# Pairing a minibinder with a strand of SdiA

Let's begin with a phenylalanine. It sits on a strand of our target, the regulatory protein SdiA from Variovorax, where a 71-residue minibinder lays its third strand alongside. Every structure and outcome here is a computational prediction, and none comes from an assay.

The target: MRRRLDVLGDDVRTALSQAEDLQSVFDVVAETVRRLGFESCAYGVRMRLPYSRQKFMLISNYDQRWQDRYREAGYLKIDPTVAHGVRSTAPLVWSRELFRSTPKLWAEARAFDLQVGWAQSSFDASGSVGMLSLARSSQSLTRAELKAHEPEFCWLANAAHVALSAALRRTHGEPPPELSAREIEILQWMADGKTSEEIALLLSISVNTVNFHAKNVRLKLRSANKTAAVASAAGLGLLG

The starting binder: MEDEEEIAYKFRAQGDNLYVTAYFSERGNYSILELYIYGDGDFDDDEEDQEEFLELMRKITKKYKKFRKKR

The two are predicted to dock like this:
């Protein structure tokens, strides 16, 4: 008898390679998840962008009300699956013990039928960290099931990361931060080495107004100081 | 039949140290959230920056829920 992993991998890899867009890729992943005995799934990824910017992305077929609640409650900060997944690719089974410090998160997820779950992260050379989560409403994930099928879960987590992260890079890009005309003017004088006092004189505005705009520029460019802000802006083509 | 409709909306929120742009899309049986985080904060290690981020996400989620209800 052929190993299930061998047959699953060939069929799914072919379907993933033929998928043309994000929806087609996720449809393949979601269908494979169902064939493995789970009702729903989520994939999340953190991507580092140039100049200390970050992109997060989440795609899932979880109930939208749960997704709203998760964000509103700030669960990303305390979710133990996320805390584990950003540091390790070891597979993780959801359990009461795992969530012992976040019992409300545990109870609320279960109220949305996310009662049994498994997760694994993938790291890649681009510096992206992606995590696939599998979920179902019943039937505990026994040691026997894991022994028989966890290699297939692990294979899918990596295959999904490769296909979904690539498809997501193709579908969207954040446009450069929009700086106001005043912010650009101040940034240009900062690049010339002017102090806030000098800029205030040059633009006939108060030093407090210059500092306000300079703070907004640094905030938008995620920069610790004027030199870093200028370097970031130059890399984004904002200085002309 | 056109029973699968993509809903896409862009939301922005700004705090003292962080600026977040969020794109929400719903299509068929799944939804997508993309976040771009900018700012002078250290989101990974600073508890105050983390709390600011969570508050911005709360604001963005509220706006998105209102948008969905108008559909």
């Amino acid at each position: 008898m052929r190993r299930r992993l061998d047959v699953l991998g060939d069929d799914v890899r072919t379907a993933l390679s033929q998928a043309e867009d994000l929806q087609s890729v996720f449809d393949v992943v979601a269908e494979t998840v169902r064939r493995l005995g789970f009702e729903s799934c989520a994939y999340g990824v953190r991507m580092r962008l140039p100049y200390s910017r970050q992109k997060f992305m989440l795609i899932s077929n979880y109930d939208q009300r749960w997704q709203d609640r998760y964000r509103e409650a700030g669960y990303l900060k305390i979710d133990p699956t996320v805390a584990h997944g950003v540091r390790s690719t070891a597979p993780l089974v959801w359990s009461r013990e795992l969530f012992r410090s976040t019992p409300k998160l545990w109870a609320e997820a279960r109220a949305f039928d996310l009662q049994v779950g498994w997760a694994q992260s993938s790291f890649d050379a681009s510096g992206s960290v992606g995590m696939l989560s599998l979920a179902r409403s019943s039937q505990s994930l026994t040691r026997a099931e894991l022994k028989a099928h966890e290699p297939e879960f692990c294979w899918l987590a990596n295959a999904a990361h490769v296909a979904l992260s690539a498809a997501l890079r193709r579908t969207h890009g954040e446009p450069p931060p929009e700086l106001s005309a005043r912010e650009i003017e101040i940034l240009q004088w900062m690049a010339d080495g002017k102090t806030s006092e000098e800029i205030a004189l040059l633009l006939s505005i108060s030093v407090n107004t210059v500092n306000f705009h300079a703070k907004n520029v640094r905030l938008k460019l995620r920069s610790a100081n004027k030199t870093a802000a200028v370097a970031s802006a130059a890399g984004l083509g904002l200085l002309g | 039949m056109e029973d699968e409709e993509e809903i896409a909306y862009k939301f922005r929120a700004q705090g003292d140290n962080l600026y977040v742009t969020a794109y929400f899309s719903e299509r068929g049986n799944y939804s997508i959230l993309e976040l771009y985080i900018y700012g002078d904060g250290d989101f990974d290690d600073d508890e105050e920056d983390q709390e600011e981020f969570l508050e911005l996400m709360r604001k963005i989620t509220k706006k998105y829920k209102k948008f969905r209800k108008k559909r």

## The paired strand

Our first trial is Y19R/E34K/I37S. Binder Y19 grazes target L219, E34 forms a salt bridge with target K55, and I37 rests against that phenylalanine, F56. Swapped in, these changes severely impair predicted binding, so we keep the start. No reliable pose emerges; charge repulsion and lost hydrophobic contact are plausible causes.

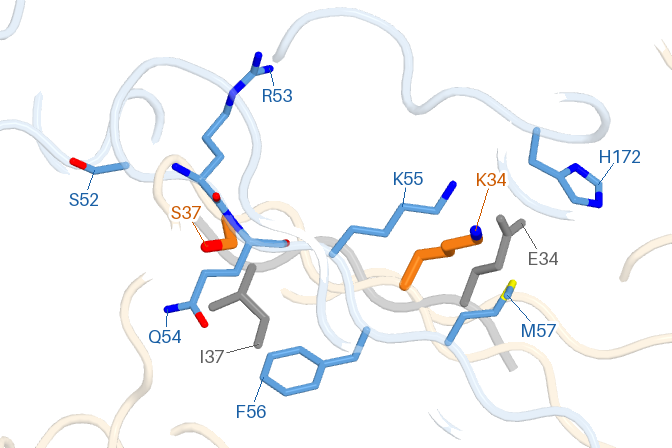
E34K/I37S on the earlier pose near target K55 and F56, with old side chains gray, new ones orange and target residues blue. Here and below, any dashes link polar atoms that lie close in one sampled model; the text goes by what most predictions agree on, which may be fewer bonds.

Next comes E34I alone, replacing a glutamate that also touches target M57 and H172. Its predicted binding is judged better, and it becomes the running best. The isoleucine lies against target K55, M57 and L168, suggesting that hydrophobic packing is worth more here than the salt bridge.

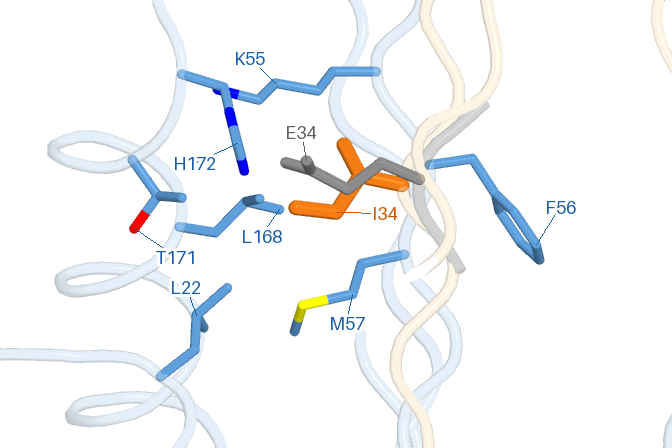
E34I among target K55, M57, L168 and H172.

Now take S31T/I32L/Y36E. Binder S31 pairs with target S60, I32 contacts target L22, Q23, M57 and I59, and Y36 hydrogen-bonds to target K55. The variant gains predicted affinity, and we carry it forward. In a shifted pose, T31 keeps the pairing, L32 meets target L168 and H172, and E36 forms salt bridges with target R53 and K55. Complementary charge may help, though no change is isolated.

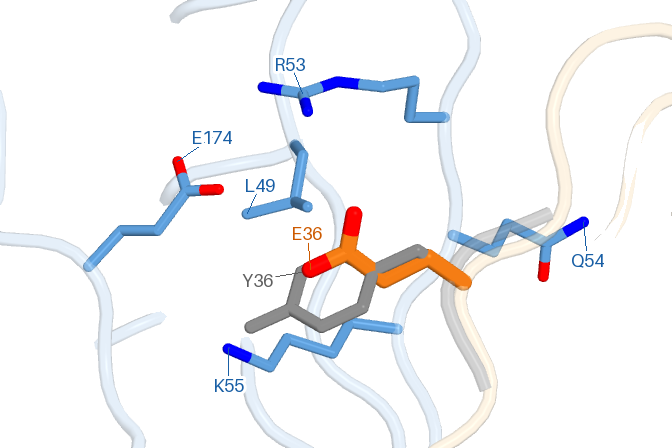
Y36E near target R53 and K55, with the old binder laid onto the new pose.

In F24V/L33W, both original residues touch target R71, and L33 also touches target L58. The prediction comes back about equivalent, so the running best stays. W33 keeps the R71 contact while V24 loses it, and their effects may be small or may cancel.

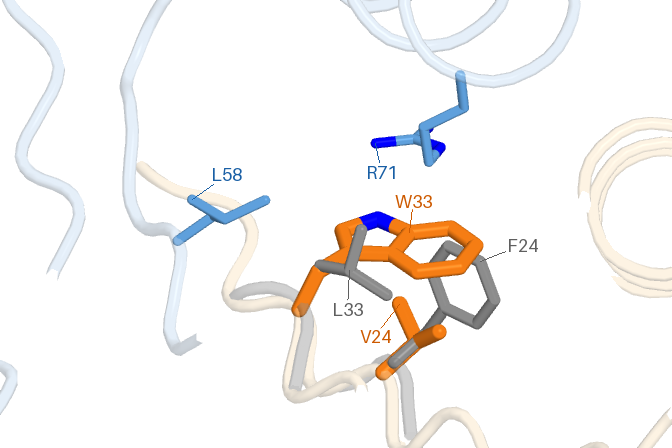
F24V/L33W beside target L58 and R71.

## The helix and the strand's ends

Consider I34W/Q50Y/M57Q. Binder I34 touches target K55, M57 and H172; on the binder's helix, Q50 meets target K77 and M57 meets target R71. The variant's modelled hold is far weaker, and we drop it. W34 lacks the H172 contact, and binder E36 loses its bridge to K55, perhaps because the large ring crowds that lysine.

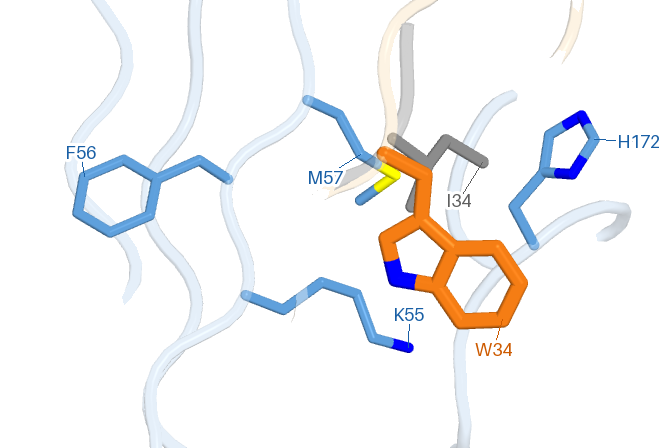
I34W among target K55, M57 and H172.

Then we have Y30M/D40N/M57P. Binder Y30 lies against target L22, Q23, F26 and I59, D40 has no steady partner, and M57 touches target R71. We flag this one as looser in the prediction and set it aside. The pose shifts, M30 loses L22, and P57 meets target L76. Proline may distort the binder's helix.

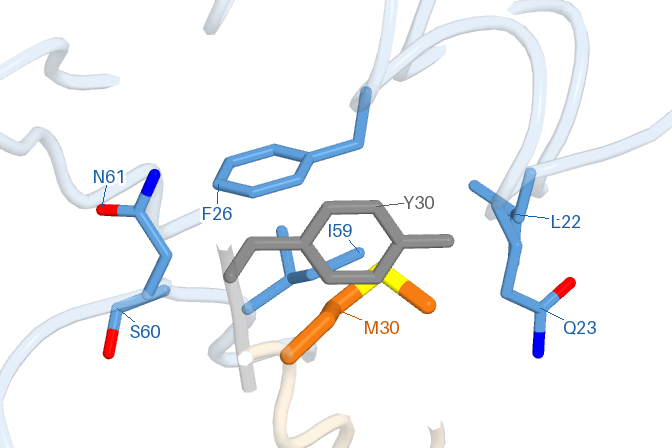
Y30M beside target L22, Q23, F26 and I59.

Y38D/D42K replaces a tyrosine resting on target R53 and an aspartate grazing target K77. Put into the running best, the pair sharply impairs computed binding and is discarded. With no dependable pose, I can only suggest that aspartate's charge cannot replace the ring's packing against arginine.

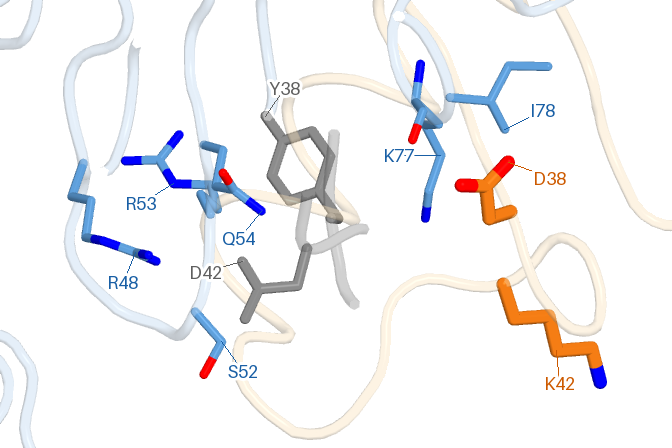
Y38D/D42K on the earlier pose near target R53 and K77.

Y30G/L33M/E36D revisits three contacts: binder Y30 around target F26, L33 on target L58 and R71, and E36 with target R53 and K55. Its predicted binding is judged about equivalent, so nothing is adopted. M33 keeps its partners and D36 both salt bridges. New polar contacts from binder R27, N29 and G30 may offset the missing ring.

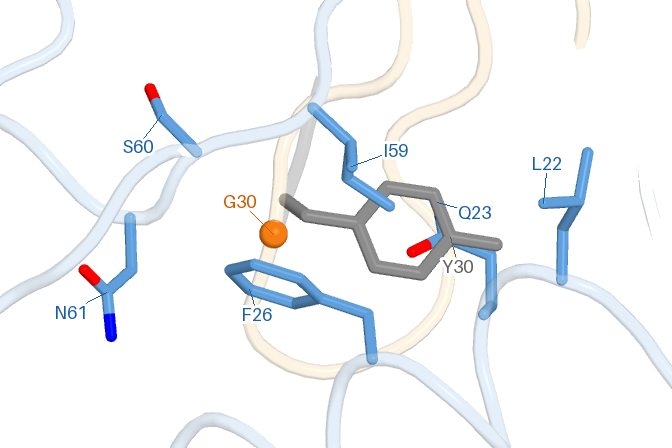
Y30G near target Q23, F26 and I59.

Turn to D45E/R68H. Binder D45 has no steady contact here, while binder R68 forms a salt bridge with target D68. The variant loses predicted affinity and is left behind. E45 makes no lasting contact, and H68 only touches target Q64, so the lost bridge is the likely cause.

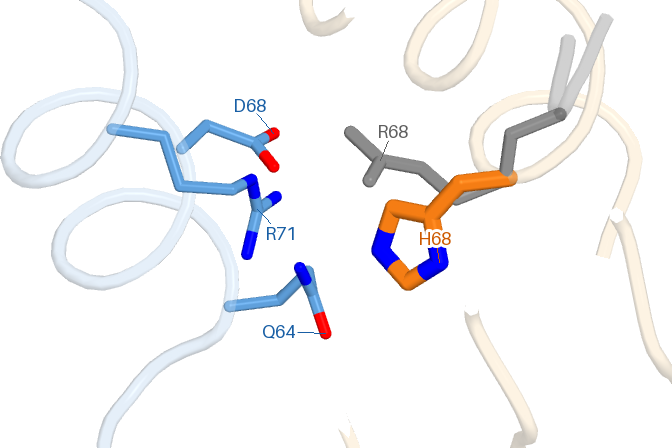
R68H beside target Q64, D68 and R71.

With L33W/G39A/F53Y, we change a leucine on target L58 and R71, a glycine grazing target S52, and a phenylalanine on target G74 and K77. The prediction comes back better, and all three are kept. W33 and Y53 retain those partners, while A39 adds a backbone hydrogen bond to S52. Longer strand pairing may explain the gain, but we cannot separate the changes.

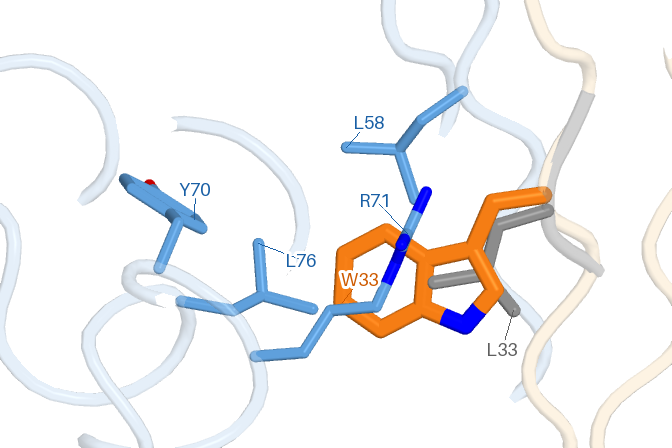
L33W near target L58, Y70, R71 and L76.

## The strand's two faces and their surroundings

Next is E4P/L32P/I34L. Binder E4 hydrogen-bonds to target Q23, L32 touches target L168 and H172, and I34 touches target K55, M57 and H172. The variant's computed hold is far weaker, and the running best stands. No trustworthy pose appears. Proline lacks an amide hydrogen and fits strands poorly, making L32P my main suspect.

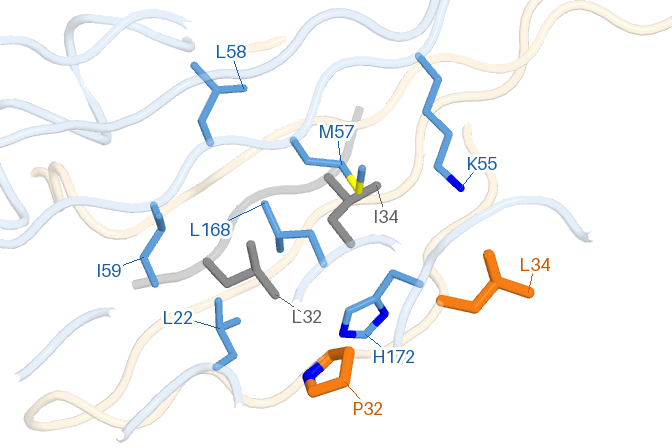
L32P/I34L on the earlier pose near target M57, L168 and H172.

In G28P/L54K, the loop glycine has no steady partner, and the helix leucine touches target A73. We flag this variant as tighter in the prediction, and it becomes the running best. K54 touches target A73 and G74, and binder N29 gains a hydrogen bond to target D27. P28 makes no lasting contact but may stiffen the loop.

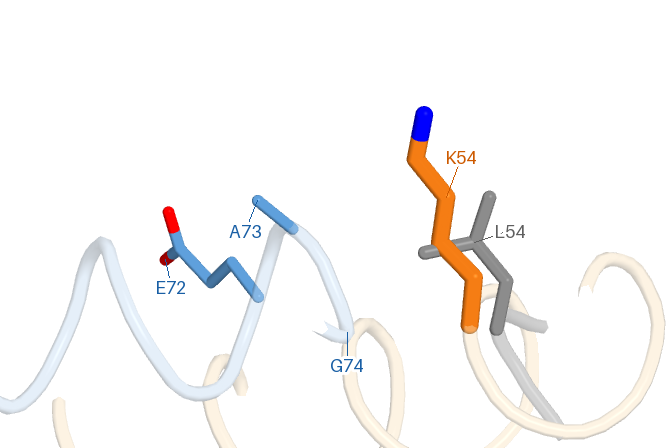
L54K beside target E72, A73 and G74.

L35Y/M57W replaces a leucine on target F56 and a methionine on target R71. Swapped in, the pair impairs predicted binding and is not kept. Y35 leaves F56 for target L58, R71 and L76, W57 meets target R71 and G74, and binder W33 loses its packing against L58. Three large rings may be competing for space.

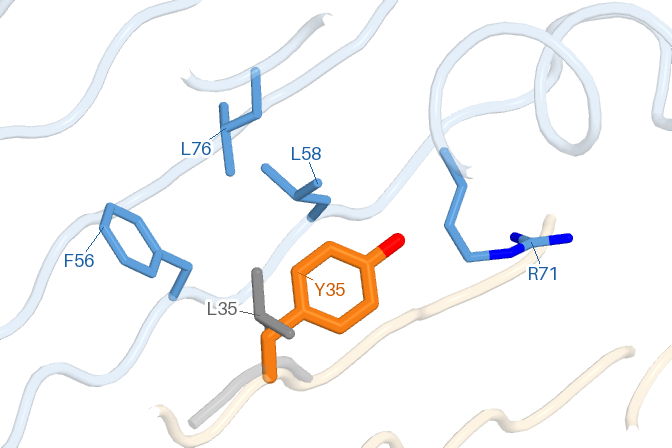
L35Y among target F56, L58, R71 and L76.

E26Q/G41E/Y64F alters light contacts: binder E26 with target Q64, G41 with target S52, and Y64 with target Q64, D68 and R71. Its modelled binding is judged about equivalent, leaving the running best in place. Q26 and F64 merely brush the target and E41 finds no steady partner, which probably explains the indifference.

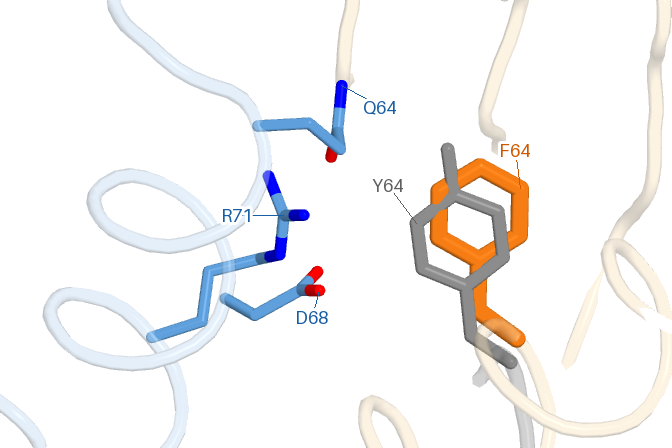
Y64F near target Q64, D68 and R71.

Now consider W33Q/E36Q/I37Q. Binder W33 lies on target L58 and R71, E36 bridges to target R53 and K55, and I37 pairs with target Q54. The variant loses a great deal of predicted affinity and is dropped. There is no reliable pose to inspect, but glutamines plausibly sacrifice both hydrophobic packing and charge pairing.

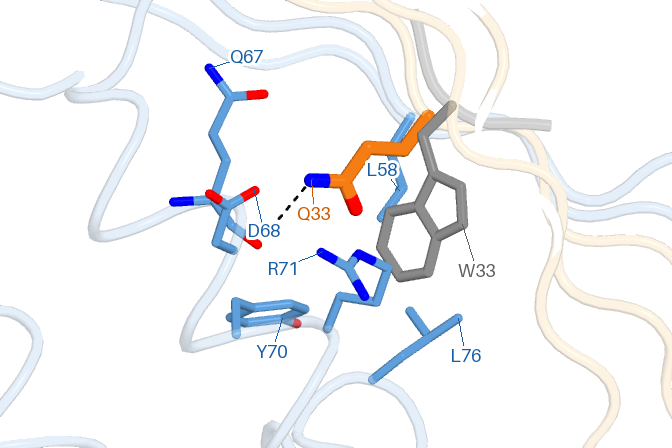
W33Q on the earlier pose near target L58 and R71.

## The whole interface

The overall best carries G28P/S31T/I32L/L33W/E34I/Y36E/G39A/F53Y/L54K. It is predicted to bind far better than the start, with a confidently modelled interface.

Its sequence: MEDEEEIAYKFRAQGDNLYVTAYFSERPNYTLWILEIYADGDFDDDEEDQEEYKELMRKITKKYKKFRKKR

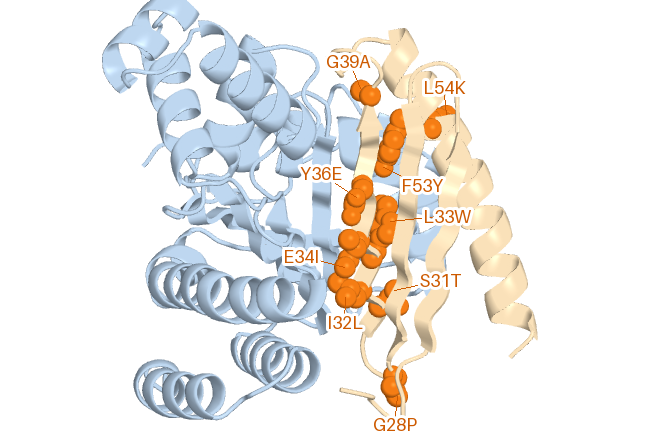
The final complex, with the target pale blue, the binder pale orange and side chains that differ from the start as orange spheres.

So what does this target want? The predictions favor a binder strand whose positions 31, 33, 35, 37 and 39 pair, backbone to backbone, with target S60, L58, F56, Q54 and S52. They favor isoleucine over glutamate at binder position 34, the only change tested alone.

The grouped changes suggest the rest. On the binder, the predictions favor hydrophobic side chains at 32, 33 and 37, leucine at 35 against target F56, an acid at 36 for target R53 and K55, tyrosine at 38, and arginine at 68 facing target D68. They argue against proline within the paired strand or helix, polar replacements at 33 and 37, and bulky rings at 34, 35 and 57.